# Reshaping a nanobody against a MarR family regulator

The target was a MarR family transcriptional regulator from Mammaliicoccus: MESVSVPIRNIVELVVTTKKSKDYVANIKSQFALSFEEIYILVYIYRGEKDCYNVKDIIKQSKFKPYYISKAVQNLKEKGLISKKRNDQDERTVAIQVSKIQHKKIKKLLMEIEAEIL

The starting binder was a nanobody of 122 residues: QVQLQESGGGLVQPGGSLTLSCAASGYRDSIFKMGWFRQAPGKENEGVAAILFFIGRTTYADSVKGRFTISRDNAKDTVYLRMNSLKPEDTAIYYCASEAVNDDDYEDTIYWGQGTQVTVSS

Predicted complex (target, then binder):
Amino acid sequence: MESVSVPIRNIVELVVTTKKSKDYVANIKSQFALSFEEIYILVYIYRGEKDCYNVKDIIKQSKFKPYYISKAVQNLKEKGLISKKRNDQDERTVAIQVSKIQHKKIKKLLMEIEAEIL
Amino acid sequence: QVQLQESGGGLVQPGGSLTLSCAASGYRDSIFKMGWFRQAPGKENEGVAAILFFIGRTTYADSVKGRFTISRDNAKDTVYLRMNSLKPEDTAIYYCASEAVNDDDYEDTIYWGQGTQVTVSS
Repeated sequence: MESVSVPIRNIVELVVTTKKSKDYVANIKSQFALSFEEIYILVYIYRGEKDCYNVKDIIKQSKFKPYYISKAVQNLKEKGLISKKRNDQDERTVAIQVSKIQHKKIKKLLMEIEAEIL
Repeated sequence: QVQLQESGGGLVQPGGSLTLSCAASGYRDSIFKMGWFRQAPGKENEGVAAILFFIGRTTYADSVKGRFTISRDNAKDTVYLRMNSLKPEDTAIYYCASEAVNDDDYEDTIYWGQGTQVTVSS
């Protein structure tokens, strides 16, 4: 995922930028009941445009602890935004399946968040 | 194709309450959002309230905040609009609307109910 560069050149910029970001995350949690890990996964899927994702790759790229990503995946599955796929031959490999309908729902949800929070 | 059936309209005195319901059926589509629009005589349609189906987030027009509550039955594709502290200016035909994505061709479609009259008058 290609990131937007935001320069933080001193301690004041660090504090201001971090506080603003935390406020946005708190507002999304309050208004949409989505954790930052859930939003991260939704953005990862939105930008990736694939039908299937390995949770292991998401954990590696995000550098979040595996528990938090696994919990976020389960919560998104319960919301119907993604599906889980079990690997019969490798119980440690969990895949996310995303149908065309689910991709559309994810895009619409992210657009709603942008309109209401940003 | 989604079909929407409203009920619960009627005549009520100012300050009174009504609850509208809207049941969705015909499940070839995935419902993303449901809500209510209203049209008063000589006015354009205005959005009243909406609920996102997957996460339960609700939104309201400024004119109804604090007085109206939209909710969803967890067991069915039914939404309710509880209208409290009704005013004469709430008089309108209330239309249920559903924004859905067709499972076959992935087209976004807004489905509309037939409307139910709400009249707030002494």

The site was mostly helical. It combined a basic stretch (target K104, K105 and K108), a hydrophobic patch (target F32 and L109) and an acidic pair (target E112 and E116). All structures and binding changes described here were predicted by computer, and none was measured.

Numbering is sequential along each chain and follows no antibody scheme. Target residues are labelled as such, and all others belong to the binder. Each mutant was built on the best design so far, called the current lead, and compared with it.

## CDR3 and CDR2 at the edges of the site

The first substitution, D103E, lengthened a CDR3 aspartate that only grazed target I101. The variant's predicted engagement with the target intensified, and it became the current lead. E103 rested against target I101, probably because its extra methylene supplied the reach, and F54 gained contact with target L81 and L109.

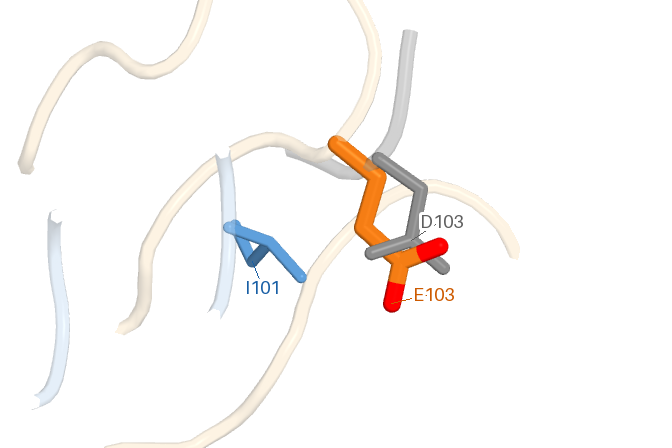
D103E is shown beside target I101, with the old side chain gray, the new one orange and target residues blue. Throughout, dashed lines are the polar contacts of just the one model drawn; the text goes by what most predictions agree on, which may be fewer bonds.

The next mutant combined L52Y and I55N in CDR2 with N102T and Y106W in CDR3. L52 had touched target F32 and E112, and I55 target F32 and K79. N102 had brushed target I101, while Y106 lay against target K100 and I101. The variant was predicted to bind less strongly and was set aside. It could not be placed reliably on the target. Extra bulk at 52 or polarity at 55 may have suited the hydrophobic patch poorly, but neither was tested alone.

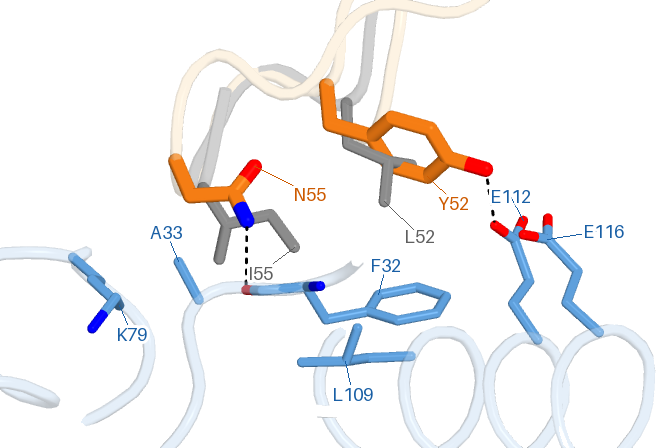
I55N and L52Y are shown with target F32, K79, L109 and E112.

V101A, N102S and Y106R came together in CDR3. V101 had contacted target I101, K104 and K108, N102 had skimmed target I101, and Y106 had met target K100 and I101. On the prediction, I'd call this set a loser for binding, and it was dropped. S102 made a backbone hydrogen bond with target K104, and D105 paired with target K100. However, A101 lost target K108, and R106 only grazed target K104. The new polar contacts apparently did not repay the lost packing.

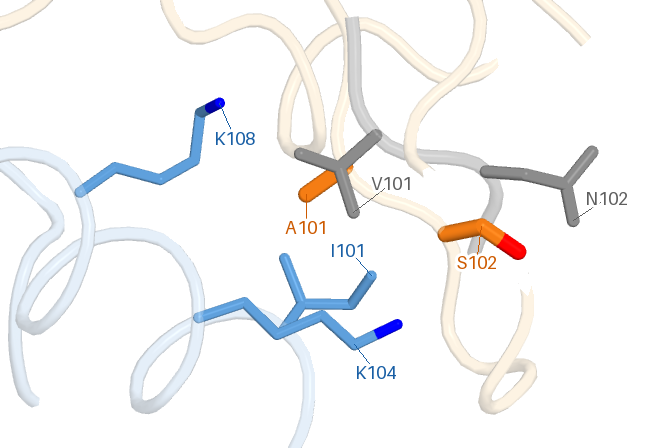
V101A and N102S are shown with target I101, K104 and K108.

L52I moved the branch point of the CDR2 leucine that lay against target F32 and E112. With it in place, the modelled binder appeared to outbind the current lead, and it was kept. I52 only brushed target F32, L109 and E112. N102 gained a backbone hydrogen bond with target K104, while F54, V101 and Y106 each lost some packing. These contacts did not readily explain the gain.

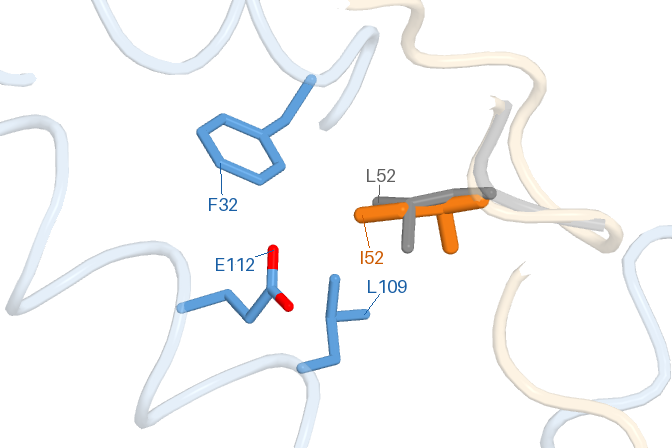
L52I is shown with target F32, L109 and E112.

## CDR1 and CDR3 on the central helix

F32Y added a hydroxyl to the binder's CDR1 phenylalanine, which sat on target K108, L109 and E112. Predicted engagement remained about steady, so the current lead kept phenylalanine. Y32 held on to target K108 and L109 and hydrogen bonded to target E112, which also formed a salt bridge with R57. The new bonds may only have repaid the cost of taking polar groups out of water.

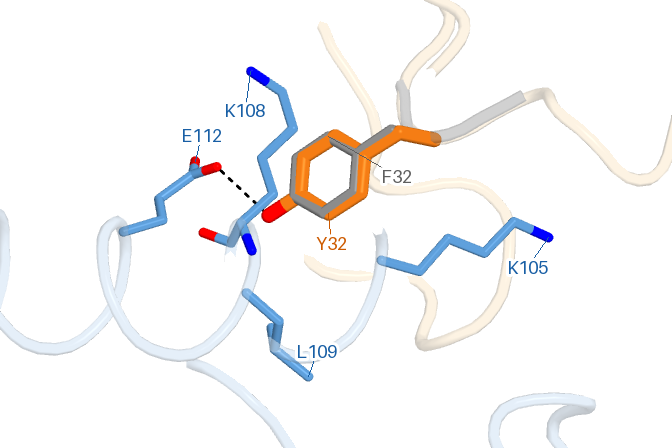
F32Y is shown with target K105, K108, L109 and E112.

F32V put a short, branched side chain in place of the same ring on target K108, L109 and E112. This variant was predicted to bind far less strongly and was discarded. No dependable binding arrangement emerged. Valine is hydrophobic too, but was probably too small to span the surface that the ring had covered.

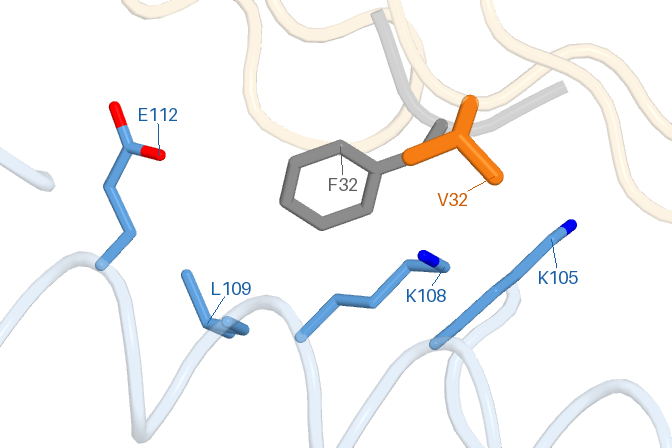
F32V is shown with target K105, K108, L109 and E112.

V101D introduced an acid where the CDR3 valine touched target I101 and K104. I'd call it a heavy loser for predicted binding, and valine stayed. The complex was too uncertain for its contacts to be read. Although nearby lysines might seem to invite an acid, this position probably needed a nonpolar surface to meet isoleucine and the hydrocarbon stem of lysine.

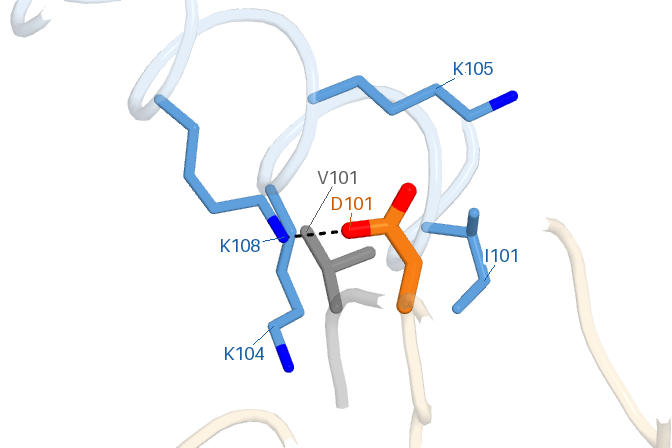
V101D is shown with target I101, K104, K105 and K108.

K33R exchanged one base for another in CDR1, where lysine formed a salt bridge with target E112. With arginine in place, the binder was predicted to outbind the current lead and replaced it. R33 kept the bridge, despite lying near the positive charge of target K108, and Y27 gained contact with target I101. Arginine's broad guanidinium group may have met the carboxylate at a better angle.

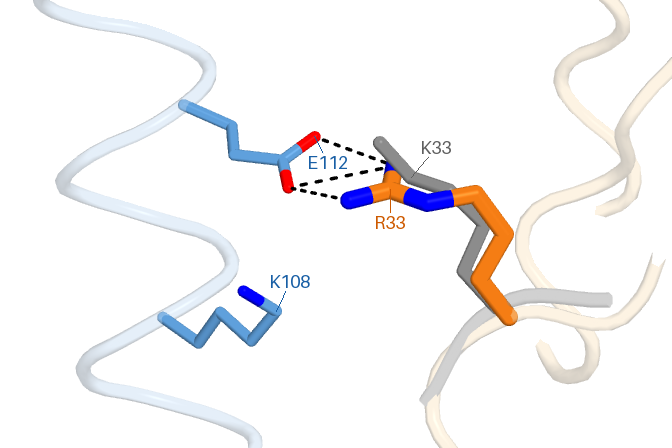
K33R is shown with target K108 and E112.

## The salt bridges of CDR3 and CDR2

D105L removed a CDR3 charge that had paired with target K104. The variant's computed engagement faded, and it was not kept. L105 made a backbone hydrogen bond with that lysine, but D104 lost its own. The binder's F32 and V101 also lost packing, although R57 and E99 gained contacts. Giving up the salt bridge to target K104 without a replacement was a plausible cost.

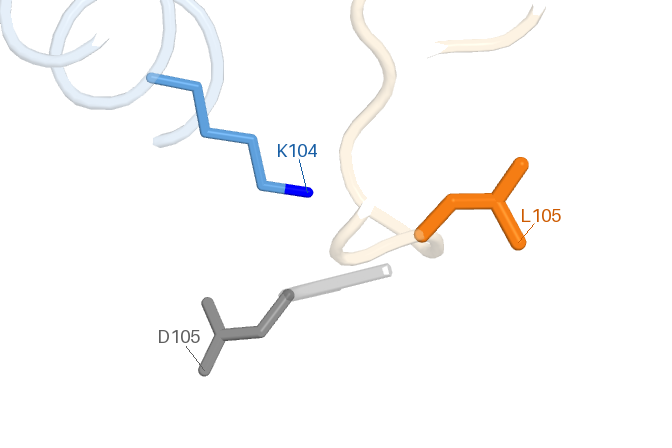
D105L is shown with target K104, with the old binder laid onto the new pose.

R57Y in CDR2 was joined by E107V and D108P in CDR3. R57 had touched target Q31 and F32, hydrogen bonded to the former and paired with target E116. E107 had no lasting contact, and D108 bridged to target K108. The variant was expected to bind less strongly, so the current lead stood. Y57 preserved the packing and hydrogen bonded to target E116, while P108 scarcely reached target K108. The lost salt bridges probably mattered, though their effects could not be separated from proline's constraint on the loop.

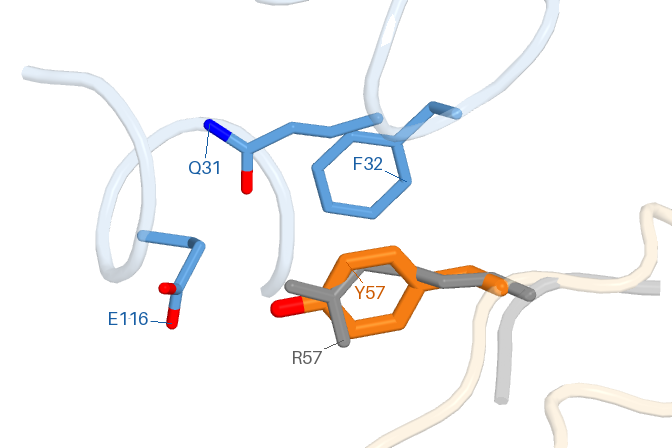
R57Y is shown with target Q31, F32 and E116.

## Packing along the lysine-rich helix

F32L replaced the CDR1 ring, which now lay across target K105, K108, L109 and E112. Going by the prediction, I'd call it a loser by a wide margin, and it was rejected. L32 reached the lysines but not target L109 or E112, and Y27, E103 and D29 lost contacts while others formed elsewhere. Together with the valine and tyrosine mutants, this suggested a need for a broad aromatic face.

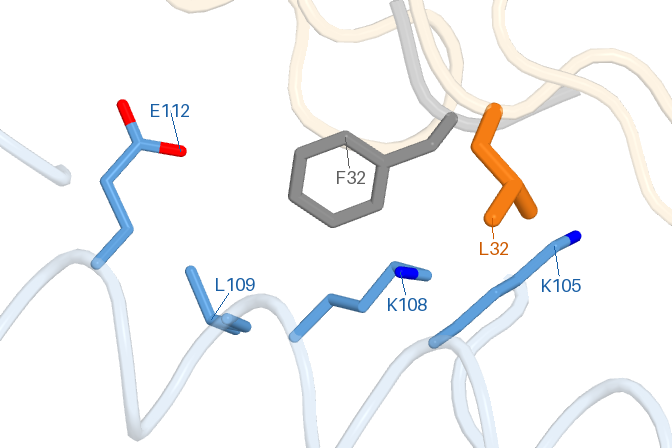
F32L is shown with target K105, K108, L109 and E112.

V101A, now on its own, trimmed the CDR3 valine that rested on target I101 and K104. With alanine there, the modelled binder fell far short of the current lead, which kept valine. A101 only skimmed target I101, K104 and K108, and the binder's Y27 and F32 lost packing. Valine's methyl groups probably filled a space that helped seat CDR1 as well.

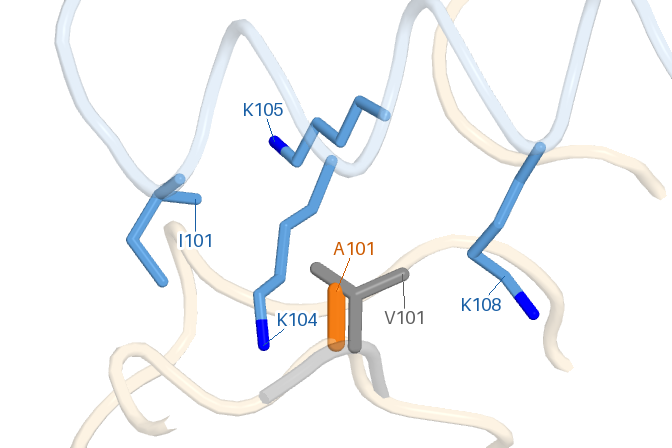
V101A is shown with target I101, K104, K105 and K108.

## The rim around the target's lysines

D29Y placed a ring at a CDR1 position that made a backbone hydrogen bond with target K105. Predicted engagement faded, and the substitution was left behind. Y29 found no stable partner, and the binder's Y27 and F32 lost packing, although CDR2 gained some. Even a backbone bond can depend on the side chain, and tyrosine may have shifted the loop or removed a useful attraction to the lysines.

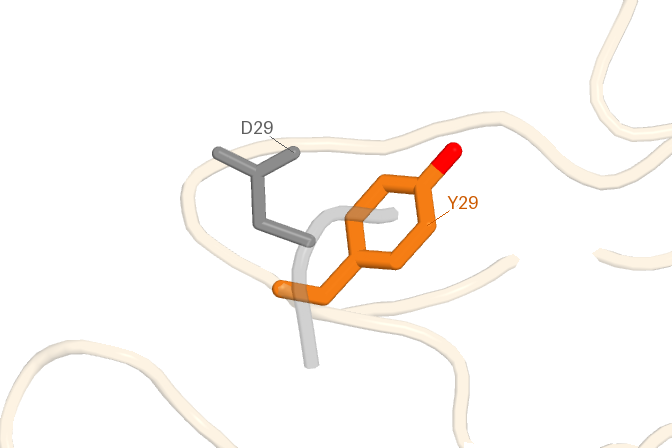
D29Y is shown with the old binder laid onto the new pose and no target residue near enough to draw.

I31F, F54N and D108I altered all three loops. I31 had grazed target K105, F54 had leaned on target L81 and K105, and D108 had paired with target K108. The variant was predicted to bind far less strongly and went no further. Its position on the target was unresolved. Losing a hydrophobic ring and a salt bridge while adding bulk to CDR1 could explain this, but no single substitution could be blamed.

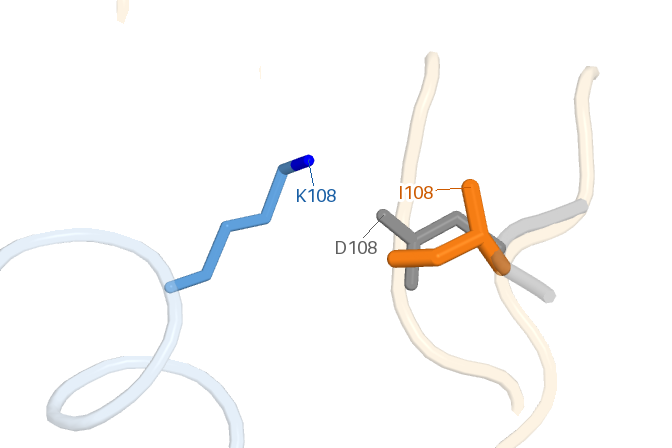
D108I is shown with target K108, with the variant laid onto the earlier design's pose.

D29E in CDR1 came with D105S and Y106D in CDR3. D29 had its backbone hydrogen bond with target K105, D105 paired with target K104, and Y106 by now had no persistent contact. I'd call the combination a winner for predicted binding, and all three were carried forward. E29 kept the backbone bond, S105 made one with target K104 as D104 lost its own, and D106 formed salt bridges with target K104 and K107. Unlike D105L, this mutant supplied a neighbouring acid to replace the one removed, which may have helped.

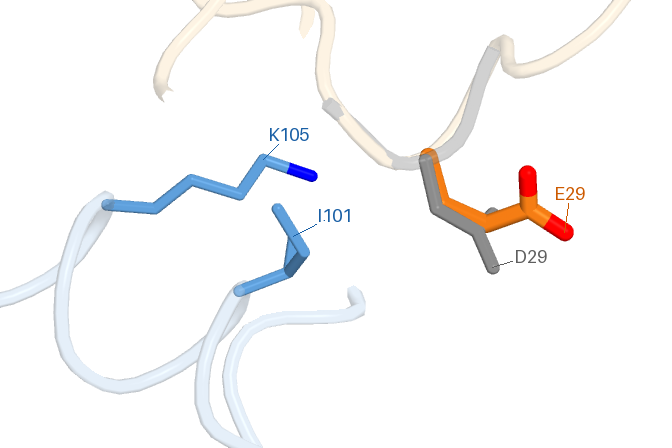
D29E is shown with target I101 and K105.

E107V alone changed a CDR3 glutamate that had no regular partner on the target. With it in place, the modelled binder appeared to match the current lead, which stayed unchanged. V107 found no partner either, suggesting that this acid, unlike some of its neighbours, contributed little.

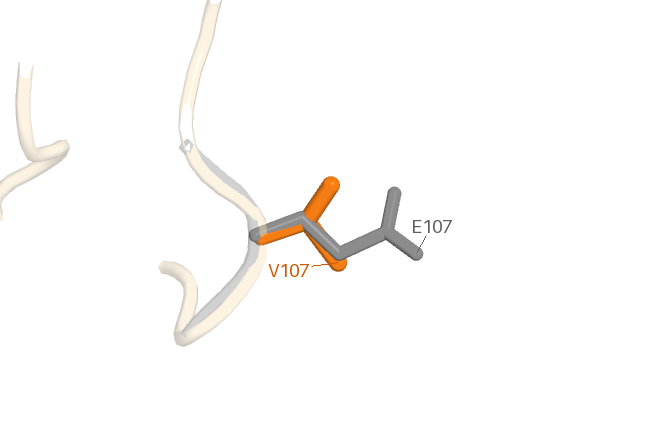
E107V is shown with no target residue near enough to draw.

## Across the helix and the hydrophobic patch

S30L and F32Q in CDR1 were combined with N102D and D106W in CDR3. S30 had brushed target I101, and N102 target I101 and K104. The binder's F32 had covered target K108, L109 and E112, while D106 bridged to target K104 and K107. Computed engagement faded sharply, and the mutant was discarded. It gave no trustworthy structure of the complex, but the result fitted the earlier losses of the ring at 32, perhaps compounded by removal of the acid at 106.

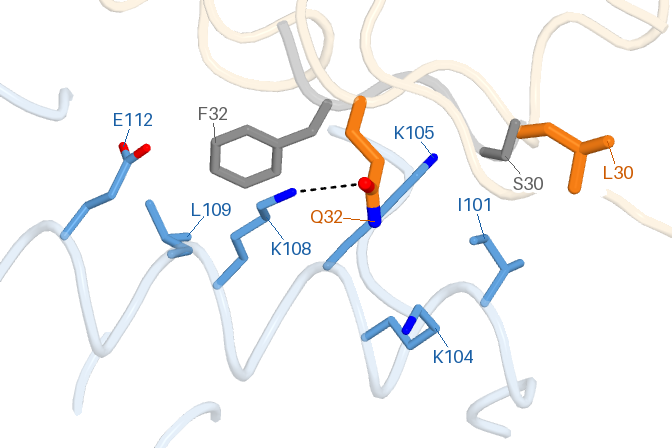
F32Q and S30L are shown with target I101, K104, K105, K108, L109 and E112.

S30P, R57S, V101P and D106F were spread over the three loops. S30 had lightly touched target I101, and R57 had engaged target Q31, F32 and E116. V101 had rested on target I101, K104 and K105, and D106 had paired with target K104 and K107. The variant was expected to bind far less strongly and was not retained. With no reliable placement, the cause remained open: the prolines may have distorted the loops, and the charges at 57 and 106 were gone.

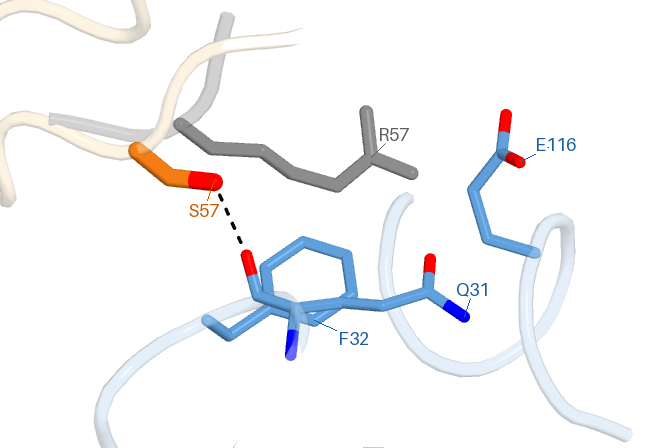
R57S is shown with target Q31, F32 and E116.

R28V in CDR1, F53T and I55V in CDR2, and E107V in CDR3 came together. Of the old residues, only I55 had steady contacts, with target F32 and K79. On the prediction, I'd call this set a winner for binding, and it became the current lead. V55 kept those contacts and added target L34 and L109. F54 gained target K79 and L109, and I31 made a backbone hydrogen bond with target K105. The other new residues had no lasting contacts. Smaller side chains may have let CDR2 settle closer, though I55V was never tested alone.

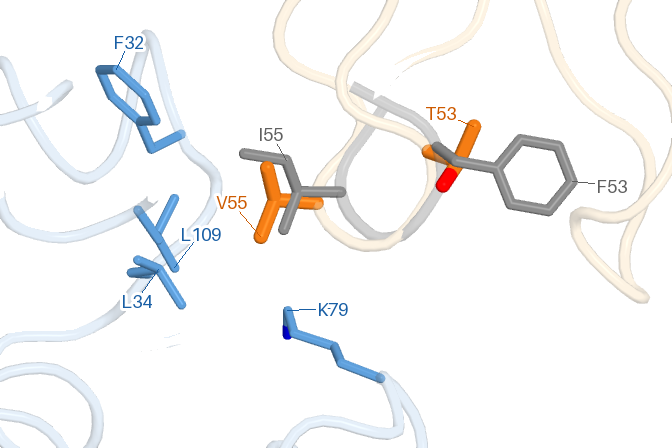
I55V and F53T are shown with target F32, L34, K79 and L109.

## The whole interface

That mutant was the best design overall, with far stronger predicted binding than the start: QVQLQESGGGLVQPGGSLTLSCAASGYVESIFRMGWFRQAPGKENEGVAAIITFVGRTTYADSVKGRFTISRDNAKDTVYLRMNSLKPEDTAIYYCASEAVNEDSDVDTIYWGQGTQVTVSS

It carried R28V, D29E, K33R, L52I, F53T, I55V, D103E, D105S, Y106D and E107V.

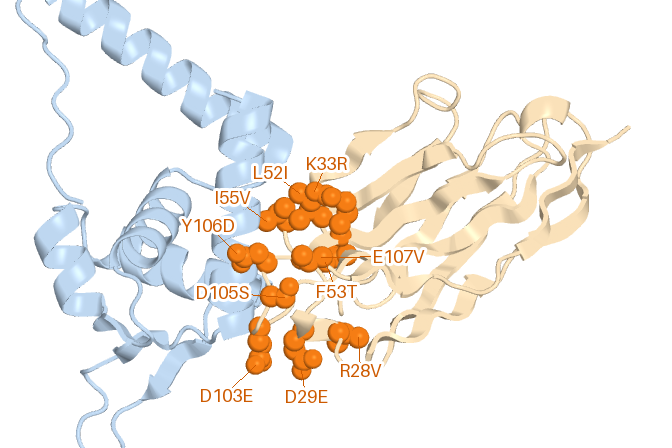
The final complex is shown with the target pale blue, the binder pale orange and the side chains that differ from the start as orange spheres.

The predictions favored a binder anchored on the target's lysine-rich helix by an aromatic ring at position 32 and valine at 101. Tyrosine served about as well as phenylalanine at 32, whereas smaller residues at either position, or an acid at 101, were very costly. In CDR2, the favored design had isoleucine at 52, with phenylalanine at 54 and valine at 55 covering the patch around target F32, L81 and L109.

Around that core, the predictions favored complementary charge: arginines at 33 and 57 facing target E112 and E116, and acids at 99, 106 and 108 facing target K104 and K108. Glutamate at 103 reached target I101, and an acid at 29 went with a backbone bond to target K105. The case for 54, 55, 57, 106 and 108 rested on combined substitutions, and that for 99 on contacts alone. The changes to avoid, by these predictions, were shrinking the anchors, making the packing positions polar and removing a salt bridge without supplying another.